User: I want to learn what makes an antibody Fv bind a NIPSNAP family protein from Actinomycetes, going one substitution at a time. These are the sequences.
Target: MTAAPPRPIPVDVLDLVVLPAPDVDPWLESWRAEYLPGARERGLAVERVWRSWAGPDTVAVRILWSVRDTGAFYAARSAANRDPRVPAFWARTDAIAVERDRQVLQPVAEVPA
Starting design, VH then VL: VH: QVQLVQSGAEVKKPGSSVKVSCKASGGFSKKYFLSWVRQAPGQGLEWMGWIVPIKGTTNYAQKFQGRVIITADESSNTAYMELNSLKSEDTAVYYCAKLVVFREESGRKNPAFALDIWGQGTMVTVSS VL: DIVLTQTPLSLPVSLGDQASISCRSSQSLKNGFFGNPLHWYLQKPGQSPKLLIYKVSNRASGVPDRFSGSGSGTDFTLKISRVEAEDLGVYFCSQVDPTLRTTFGAGTKLELK

Folding the sequences together gives this model.
């Protein structure tokens, strides 16, 4: 009986971007064209994208990413820190966003009923 | 309204450095981008880089990478552009300018980012 | 890097003439986030540049309707329907890329014959 290899512990990343309603579709198109390819190369996988009203004229965009494990997450963050396009994309986003946040999350394996 | 007021003219020797200041009368916010643009005598405009003063994030034109340092002091509402290893071809008027967001009136509104508010310019002369 | 080529570099006119200035980019500026982020500036003698037209065809505040802009992709034009003395100076086109880096054309000097 050989020892099983260590199991990866996934990391989830949740982006929140609250935008004026007219900016949402242009922003999503830019995110898909300018940010997403680099994020995928760094090892982030898009799990889901949502939108919801946040106020009378504002919309919240939420993007759930998954990363294979903690090591892959730190490698992705390190690569993002070396790429000047990444901070420029978020600075541009901040110029038009009402609010923005990123949470790094550990999945909870099971929630009892 | 926001005004950008720059430091006075400077005369420098080749090989030295210059640090030009740009004070924003309305102060900085997290949405504020400040660019530096220069213009050699009789020549066109040349973008050098931008800074987000509150965060310290910078982006430099490739031509100036390694020679230019753009900084900001939030407490004094002042940004700075330092250019090192000066040569005679660095003789120019140096402008700071605010990147402003504009929107069209049409239904779908692509935002536009354009340099709308300019400082008065600072002449830097590099001569032996 | 995107290169903007302006023609002509010098444009002698008489007051009352129509004037036309061309700006051509080395690659398409069309972008889902910005549309066409091509702007025009006027620099009068001894003054800082002033924004004249933003995003191809939108006049900045206080700009007379004798100024109009057109084009898309790689080819853009600024027109002055009837040149006045206060219109003399150097005209620059500029573009802003997705990382908010700016480039300028070489300029077109509008001057009296």
């Amino acid at each position: 009986m050989t020892a099983a290899p260590p199991r990866p512990i996934p990391v989830d990343v949740l982006d929140l971007v609250v935008l004026p309603a007219p900016d949402v579709d242009p922003w999503l198109e830019s995110w898909r064209a300018e940010y997403l390819p680099g994020a995928r190369e760094r090892g982030l996988a898009v799990e889901r994208v949502w939108r919801s009203w946040a106020g009378p004229d504002t919309v919240a965009v939420r993007i759930l990413w998954s990363v294979r494990d903690t090591g892959a997450f730190y490698a992705a963050r390190s690569a993002a820190n070396r790429d000047p396009r990444v901070p420029a994309f978020w600075a541009r986003t901040d110029a038009i966003a009402v609010e923005r946040d990123r949470q790094v999350l550990q999945p909870v394996a099971e929630v009892p009923a | 309204q926001v005004q950008l007021v720059q430091s006075g003219a400077e005369v420098k020797k080749p090989g030295s450095s210059v640090k030009v200041s740009c004070k924003a009368s309305g102060g900085f916010s997290k949405k504020y981008f400040l660019s530096w643009v220069r213009q050699a005598p009789g020549q066109g405009l040349e973008w050098m880089g931008w800074i987000v003063p509150i965060k310290g994030t910078t982006n430099y034109a490739q031509k100036f990478q390694g020679r230019v340092i753009i900084t900001a002091d939030e407490s004094s509402n002042t940004a700075y552009m330092e250019l090192n290893s000066l040569k005679s071809e660095d003789t120019a008027v140096y402008y700071c300018a605010k990147l402003v967001v504009f929107r069209e009136e049409s239904g779908r509104k692509n935002p536009a980012f354009a340099l709308d508010i300019w400082g008065q310019g600072t002449m830097v002369t590099v001569s032996s | 890097d995107i290169v903007l080529t302006q023609t002509p570099l010098s444009l002698p006119v008489s007051l009352g003439d129509q004037a036309s200035i061309s700006c051509r980019s080395s690659q398409s500026l069309k972008n889902g986030f910005f549309g066409n982020p091509l702007h025009w500036y006027l620099q009068k003698p001894g003054q800082s540049p002033k924004l004249l037209i933003y995003k191809v065809s939108n006049r900045a505040s206080g700009v007379p309707d004798r100024f109009s802009g057109s084009g898309s992709g790689t080819d853009f034009t600024l027109k002055i329907s009837r040149v006045e003395a206060e219109d003399l100076g150097v005209y620059f086109c500029s573009q802003v890329d997705p990382t908010l880096r700016t480039t300028f054309g070489a300029g077109t000097k509008l001057e009296l014959k």
How does the starting design sit on the target?

Reply: Residues are numbered sequentially along each chain. A structure prediction model generates every structure and every binding outcome we discuss; none of it is measured in a laboratory.

In the modelled complex, the antibody covers a mostly helical surface of the target: one stretch around Asp23 to Ser30 and another from Pro84 to Ile96, with Ala97 and Arg100 close by. In VH, the Lys31 side chain hydrogen-bonds to the target's backbone at Asp94 and Ala97, Phe33 rests on Ala91 and Ala95, and Trp50 covers Ala88. Lys55 forms a salt bridge with Asp94 but also lies near Arg100, which has the same charge. In CDR-H3, Arg103 pairs with Asp23, while Val101 and Phe113 reach Ile96. VL contributes Phe33 and Phe34 from CDR-L1, and Pro98, Thr99 and Leu100 from CDR-L3.

User: Start with VH Phe113 in CDR-H3, which lies against the target's Arg92, Ala95 and Ile96. Is phenylalanine 113 to asparagine predicted to be deleterious to binding?

Reply: Yes, strongly deleterious in the prediction, so the parent sequence stays as it is. Asparagine keeps only a marginal contact with Arg92. Elsewhere, VH Arg103 loses its salt bridge with the target's Asp23, and VH Lys31 loses its bond to Ala97. A few neighbours pick up new contacts, including VH Phe102 on Ile96. The likely reason is that a small, polar side chain cannot replace a large aromatic one on this largely nonpolar patch.

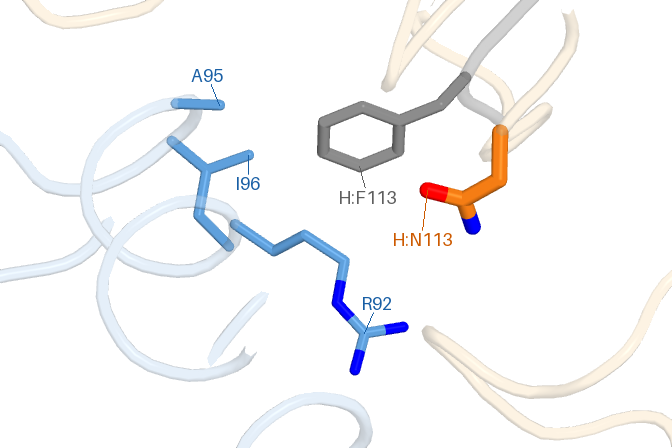
VH phenylalanine 113 (gray) to asparagine (orange), with the target's Arg92, Ala95 and Ile96 in blue. Only one of the repeated predictions is pictured each time, with dashes for its possible hydrogen bonds; only those that persist from model to model count as bonds in the text.

User: Now a greasy replacement at the same place. For the VH phenylalanine 113 to isoleucine variant, which way does predicted binding move? The phenylalanine being replaced has the same three partners, Arg92, Ala95 and Ile96.

Reply: Downward, and by a large margin; the parent sequence is unchanged. Isoleucine makes no lasting contact with the target in the model, although VL Phe34 gains one with Ile96. Isoleucine is hydrophobic, so greasiness alone does not seem to be enough here. The reach and flat face of an aromatic ring probably matter too.

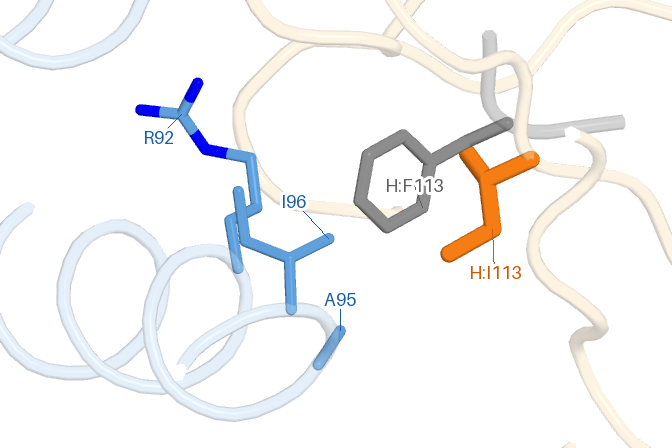
VH phenylalanine 113 to isoleucine, near the target's Arg92, Ala95 and Ile96.

User: Let me move to CDR-H2. VH Asn59 only grazes the target's Pro84 and Ala88. Tell me if asparagine 59 to leucine compromises predicted binding.

Reply: It doesn't; predicted binding is about the same, and the parent sequence keeps its asparagine. Leucine touches Pro84 just as lightly and no longer reaches Ala88. The position seems to sit at the rim of the interface, where a change from polar to greasy has little to act on.

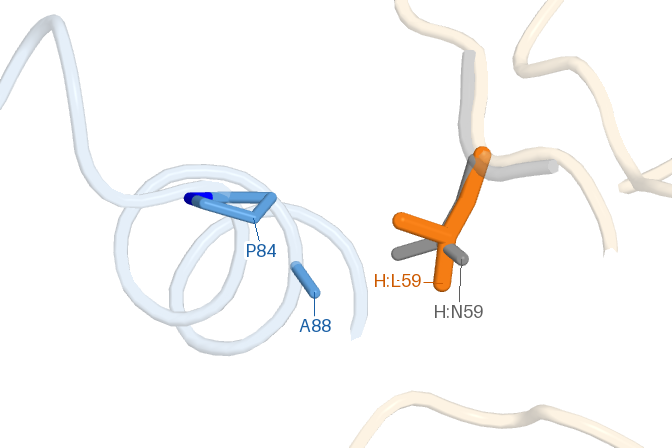
VH asparagine 59 to leucine, beside the target's Pro84 and Ala88.

User: Back to VH Phe113 and its contacts with Arg92, Ala95 and Ile96. Is phenylalanine 113 to valine deleterious to the modelled binding?

Reply: Yes, severely so according to the model, and the parent sequence is retained. The model does not settle on a reliable placement for the valine, so its contacts cannot be read with any confidence. The result still fits the isoleucine variant: valine is greasy but smaller again, and probably too short to do the work of the aromatic ring.

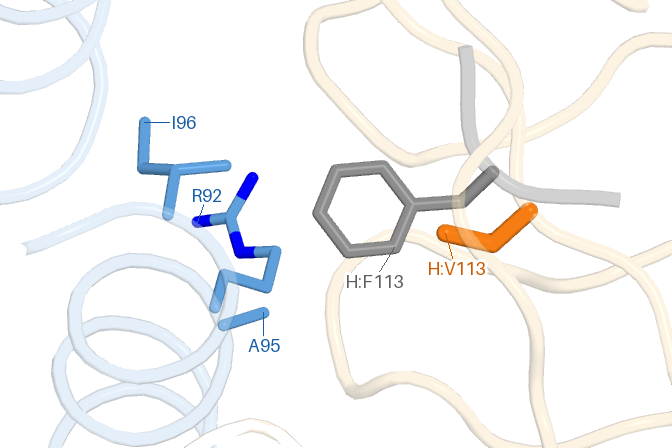
VH phenylalanine 113 to valine, with the target's Arg92, Ala95 and Ile96.

User: Turn to the light chain. VL Phe33 in CDR-L1 nestles among the target's Pro26, Trp27, Ser30, Arg92 and Ile96. For the phenylalanine 33 to glycine variant, what is the direction of any predicted change in binding?

Reply: Downward: predicted binding deteriorates, though less drastically than with the VH Phe113 variants. The parent sequence keeps Phe33. Glycine is left with faint contacts to Pro26 and Ser30, while the neighbouring VL Phe34 gains contact with Ile96. That gain evidently does not make up the difference, probably because glycine has no side chain to cover the surface between the two helical stretches.

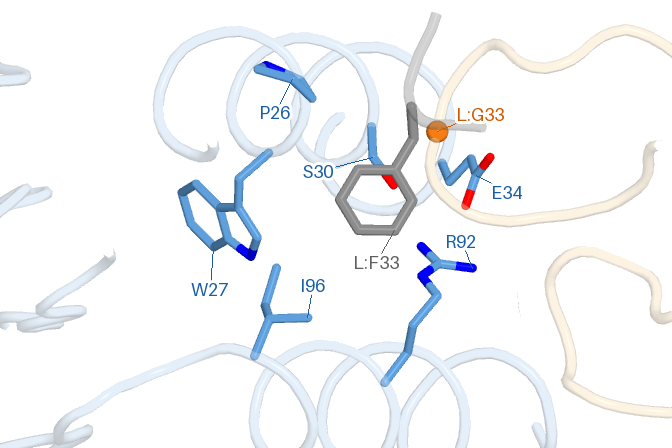
VL phenylalanine 33 to glycine, with the target's Pro26, Trp27, Ser30, Glu34, Arg92 and Ile96.

User: What about its neighbour, VL Phe34, which rests on the target's Arg92? Tell me if phenylalanine 34 to tryptophan compromises predicted binding.

Reply: It doesn't; the model expects it to strengthen binding. This variant becomes the new parent sequence, so VL now carries Trp34. The tryptophan holds on to Arg92 and adds Thr93 and Ile96. Next to it, VL Phe33 shifts its contacts, gaining Asp23 and losing Ser30. The larger aromatic surface is the likely source of the improvement.

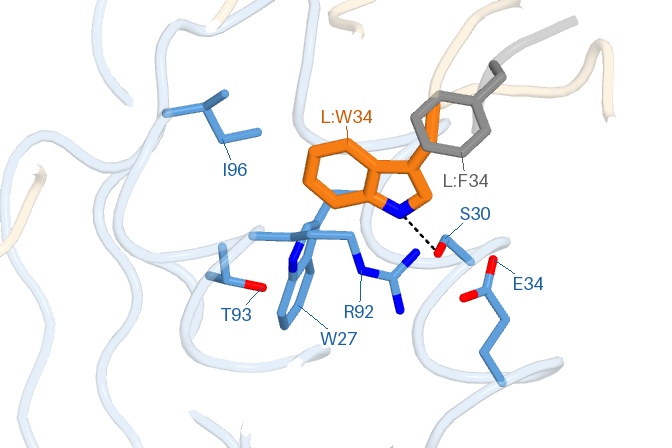
VL phenylalanine 34 to tryptophan, near the target's Trp27, Ser30, Glu34, Arg92, Thr93 and Ile96.

User: With Trp34 in place, consider VH Lys109 in CDR-H3. It lay against the target's Pro22 in the starting design, but has no steady contact in the current parent. Is lysine 109 to proline predicted to be deleterious?

Reply: Yes, and heavily, so the parent sequence keeps its lysine. The new proline does rest against Pro22, so the local contacts alone do not explain the loss. One possibility is that proline, which stiffens the backbone, disturbs the shape of the CDR-H3 loop.

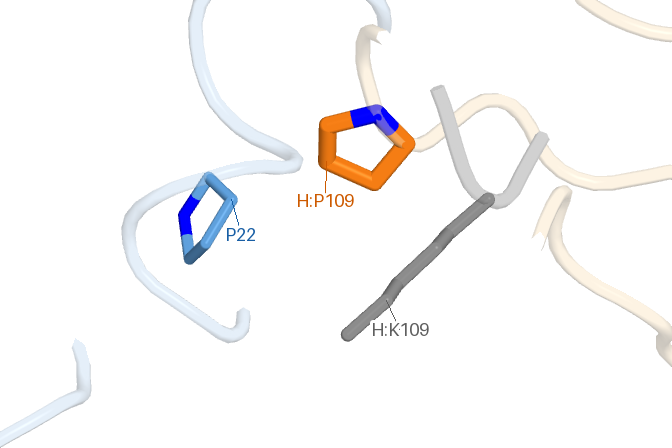
VH lysine 109 to proline, beside the target's Pro22.

User: Return to VL Trp34, which now covers the target's Arg92, Thr93 and Ile96. For the tryptophan 34 to tyrosine variant, which way does predicted binding go?

Reply: Downward, by a wide margin; Trp34 stays in the parent sequence. Tyrosine hydrogen-bonds to the target's Asp23 but gives up all three of the tryptophan's contacts. VL Phe33 moves back onto Ser30 and off Asp23. Tyrosine is aromatic too, but it is smaller and more polar, and one new hydrogen bond probably does not repay the lost packing.

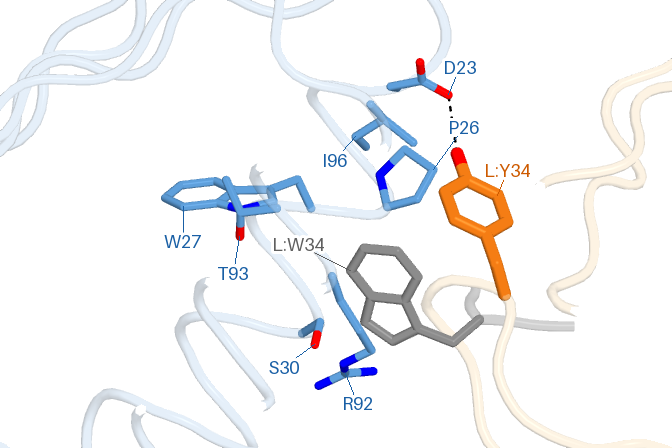
VL tryptophan 34 to tyrosine, with the target's Asp23, Pro26, Trp27, Ser30, Arg92, Thr93 and Ile96.

User: VH Phe113 sits on the target's Arg92 and Ala95 in this parent. An acidic residue could pair with that arginine. Tell me if phenylalanine 113 to aspartate compromises predicted binding.

Reply: Yes, the model has it badly compromised, and the parent sequence does not change. The aspartate does form a salt bridge with Arg92, but loses the contact with Ala95. The charge pair apparently cannot stand in for a broad aromatic side chain, which is consistent with what asparagine, isoleucine and valine show at this position.

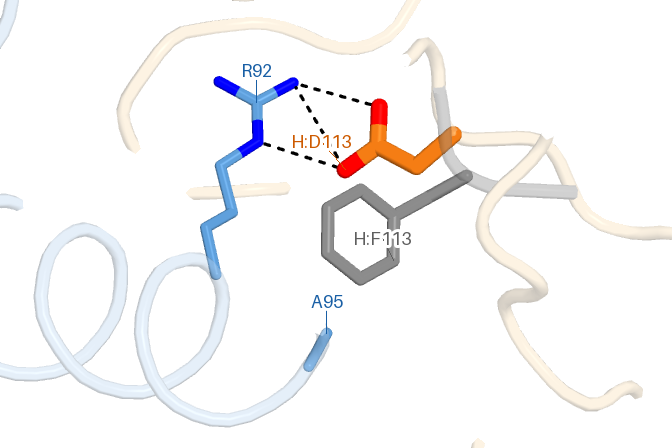
VH phenylalanine 113 to aspartate, beside the target's Arg92 and Ala95.

User: In CDR-H2, VH Thr57 leans on the target's Pro87. Is threonine 57 to glycine deleterious in the prediction?

Reply: No, it is predicted to be neutral, and the parent sequence keeps its threonine. Glycine has no steady contact with the target, while VH Val101 gains one with Ile96. The contact with Pro87 is probably a minor one that the interface can do without.

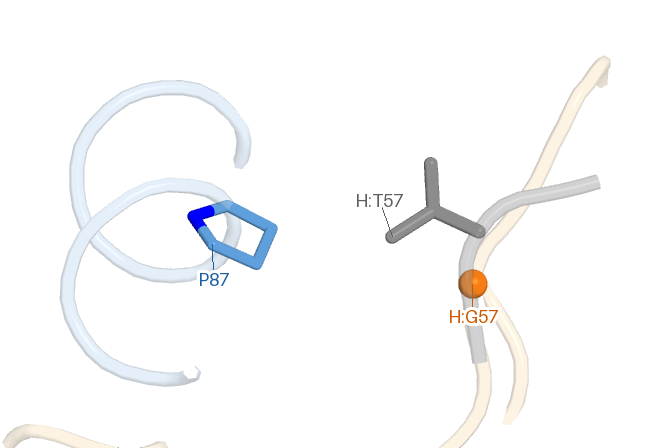
VH threonine 57 to glycine, near the target's Pro87.

User: VL Thr99 in CDR-L3 packs against the target's Arg85. For the threonine 99 to leucine variant, what direction does predicted binding take?

Reply: Upward: predicted binding improves. This variant becomes the parent sequence, which now has both Trp34 and Leu99 in VL. Leucine touches the same residue, Arg85, so the listed contacts do not account for the gain. Its larger, greasier side chain may simply bury more surface there, but that is a tentative reading.

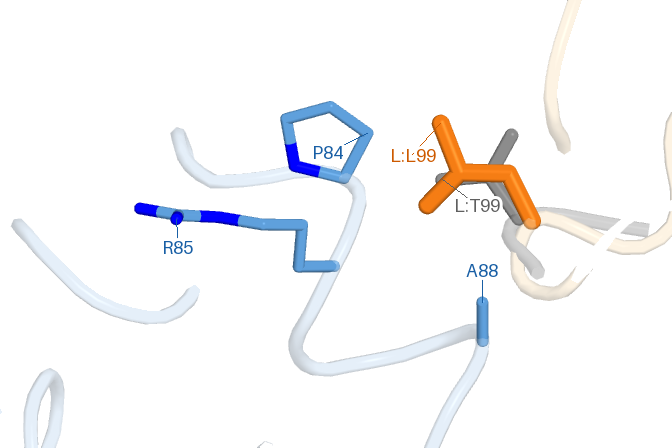
VL threonine 99 to leucine, with the target's Pro84, Arg85 and Ala88.

User: Just beside it, VL Pro98 uses its backbone to hydrogen-bond to the target's Arg92. Tell me if proline 98 to leucine compromises predicted binding.

Reply: No, predicted binding is essentially intact, and with no gain the parent sequence keeps Pro98. Leucine preserves the backbone hydrogen bond and adds side-chain contacts with Glu34 and Arg92. Meanwhile VL Trp34 loses its contacts with Trp27, Ser30 and Phe89. Those gains and losses may roughly cancel.

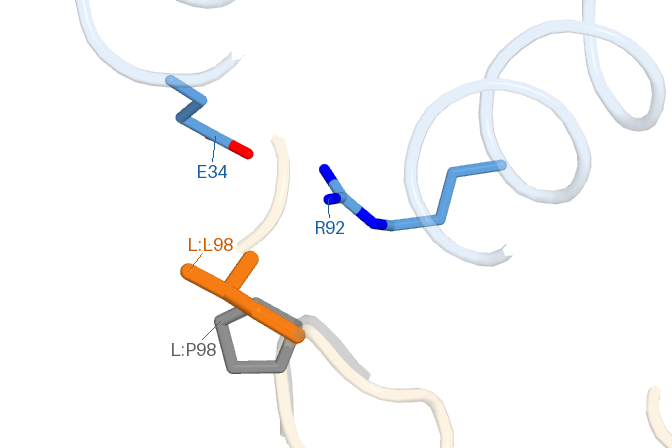
VL proline 98 to leucine, near the target's Glu34 and Arg92.

User: VH Val101 in CDR-H3 makes only light contact with the target's Ala95 and Ile96. Is valine 101 to alanine predicted to be deleterious?

Reply: Yes, it is predicted to be deleterious, though not among the most damaging variants. The parent sequence keeps its valine. Alanine still brushes Ala95 but no longer reaches Ile96. The smaller side chain probably leaves part of this nonpolar patch less well filled.

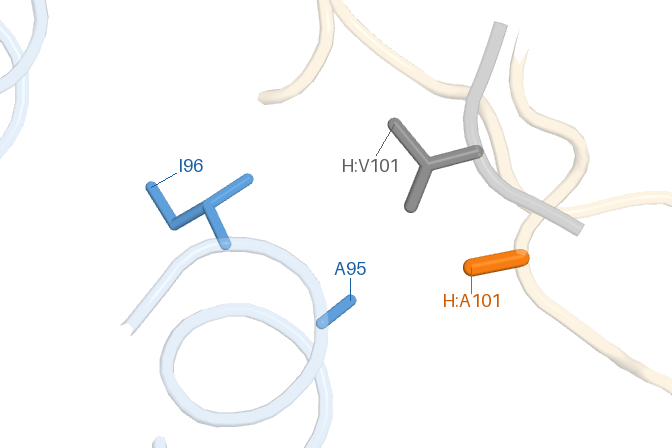
VH valine 101 to alanine, beside the target's Ala95 and Ile96.

User: VH Lys55 in CDR-H2 now has only the like-charged Arg100 of the target listed near it, without the salt bridge to Asp94 seen at the start. For the lysine 55 to arginine variant, which way does predicted binding move?

Reply: No directional change is predicted, so the parent sequence keeps Lys55. Arginine forms the salt bridge with Asp94, yet remains close to Arg100, and VL Trp34 again loses Trp27, Ser30 and Phe89. Since both side chains are positively charged, attraction to Asp94 and repulsion from Arg100 may largely offset each other either way.

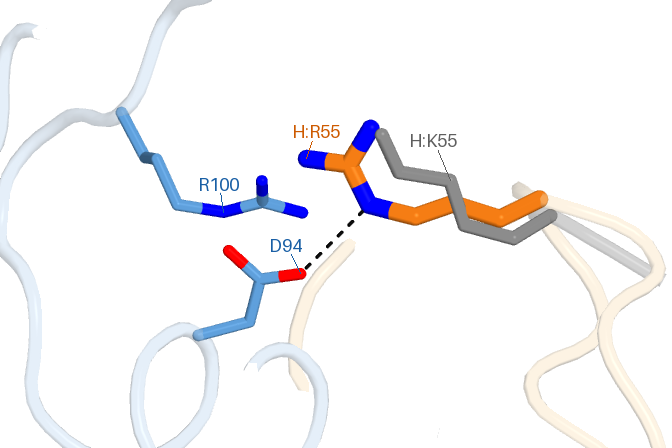
VH lysine 55 to arginine, with the target's Asp94 and Arg100.

User: So which design stands as the best, and how does it compare with the start?

Reply: It is the starting design with two VL substitutions, phenylalanine 34 to tryptophan and threonine 99 to leucine. It is predicted to bind far better than the start, and the model is confident in its interface. Whether it binds in reality is unknown.
Best design, VH then VL: VH: QVQLVQSGAEVKKPGSSVKVSCKASGGFSKKYFLSWVRQAPGQGLEWMGWIVPIKGTTNYAQKFQGRVIITADESSNTAYMELNSLKSEDTAVYYCAKLVVFREESGRKNPAFALDIWGQGTMVTVSS VL: DIVLTQTPLSLPVSLGDQASISCRSSQSLKNGFWGNPLHWYLQKPGQSPKLLIYKVSNRASGVPDRFSGSGSGTDFTLKISRVEAEDLGVYFCSQVDPLLRTTFGAGTKLELK

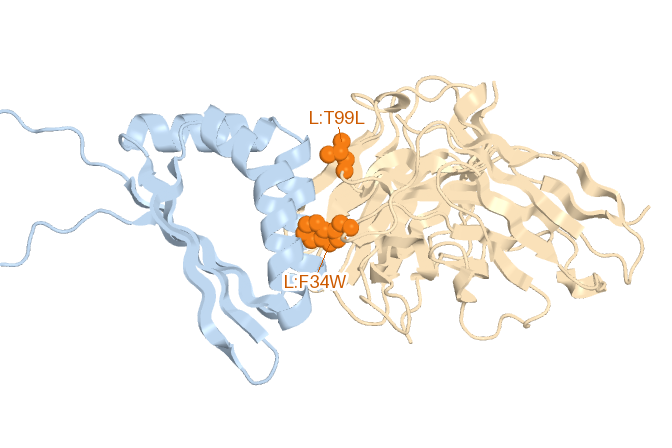
The whole final complex, with the target in pale blue, the binder in pale orange, and the side chains that differ from the start as orange spheres.

User: What does this target seem to want from a binder?

Reply: The predictions favor large aromatic side chains over the nonpolar patch around the target's Arg92, Ala95 and Ile96. VH position 113 is the clearest case: phenylalanine far outperforms asparagine, aspartate, isoleucine and valine, so neither polarity, nor charge, nor a smaller greasy group suffices. At VL 34, tryptophan is favored over phenylalanine and strongly over tyrosine. VL 33 also needs a real side chain; phenylalanine serves well, and glycine costs binding.

Smaller hydrophobic residues help around those anchors. Valine is favored over alanine at VH 101, and leucine over threonine at VL 99, although the contacts leave that second gain largely unexplained. At VL 98, proline and leucine do equally well, and both keep the backbone hydrogen bond to Arg92.

Charge plays a supporting role. Either lysine or arginine is accepted at VH 55, near Asp94 and Arg100. VH Lys31 and Arg103 make sensible polar contacts in the final model, but no substitution tests them directly. VH 57 and 59 tolerate the changes tried, so they look like places with room to vary.

The predictions advise against trading the aromatic anchors for a single new hydrogen bond or salt bridge, and against proline at VH 109, even though it gains a contact there.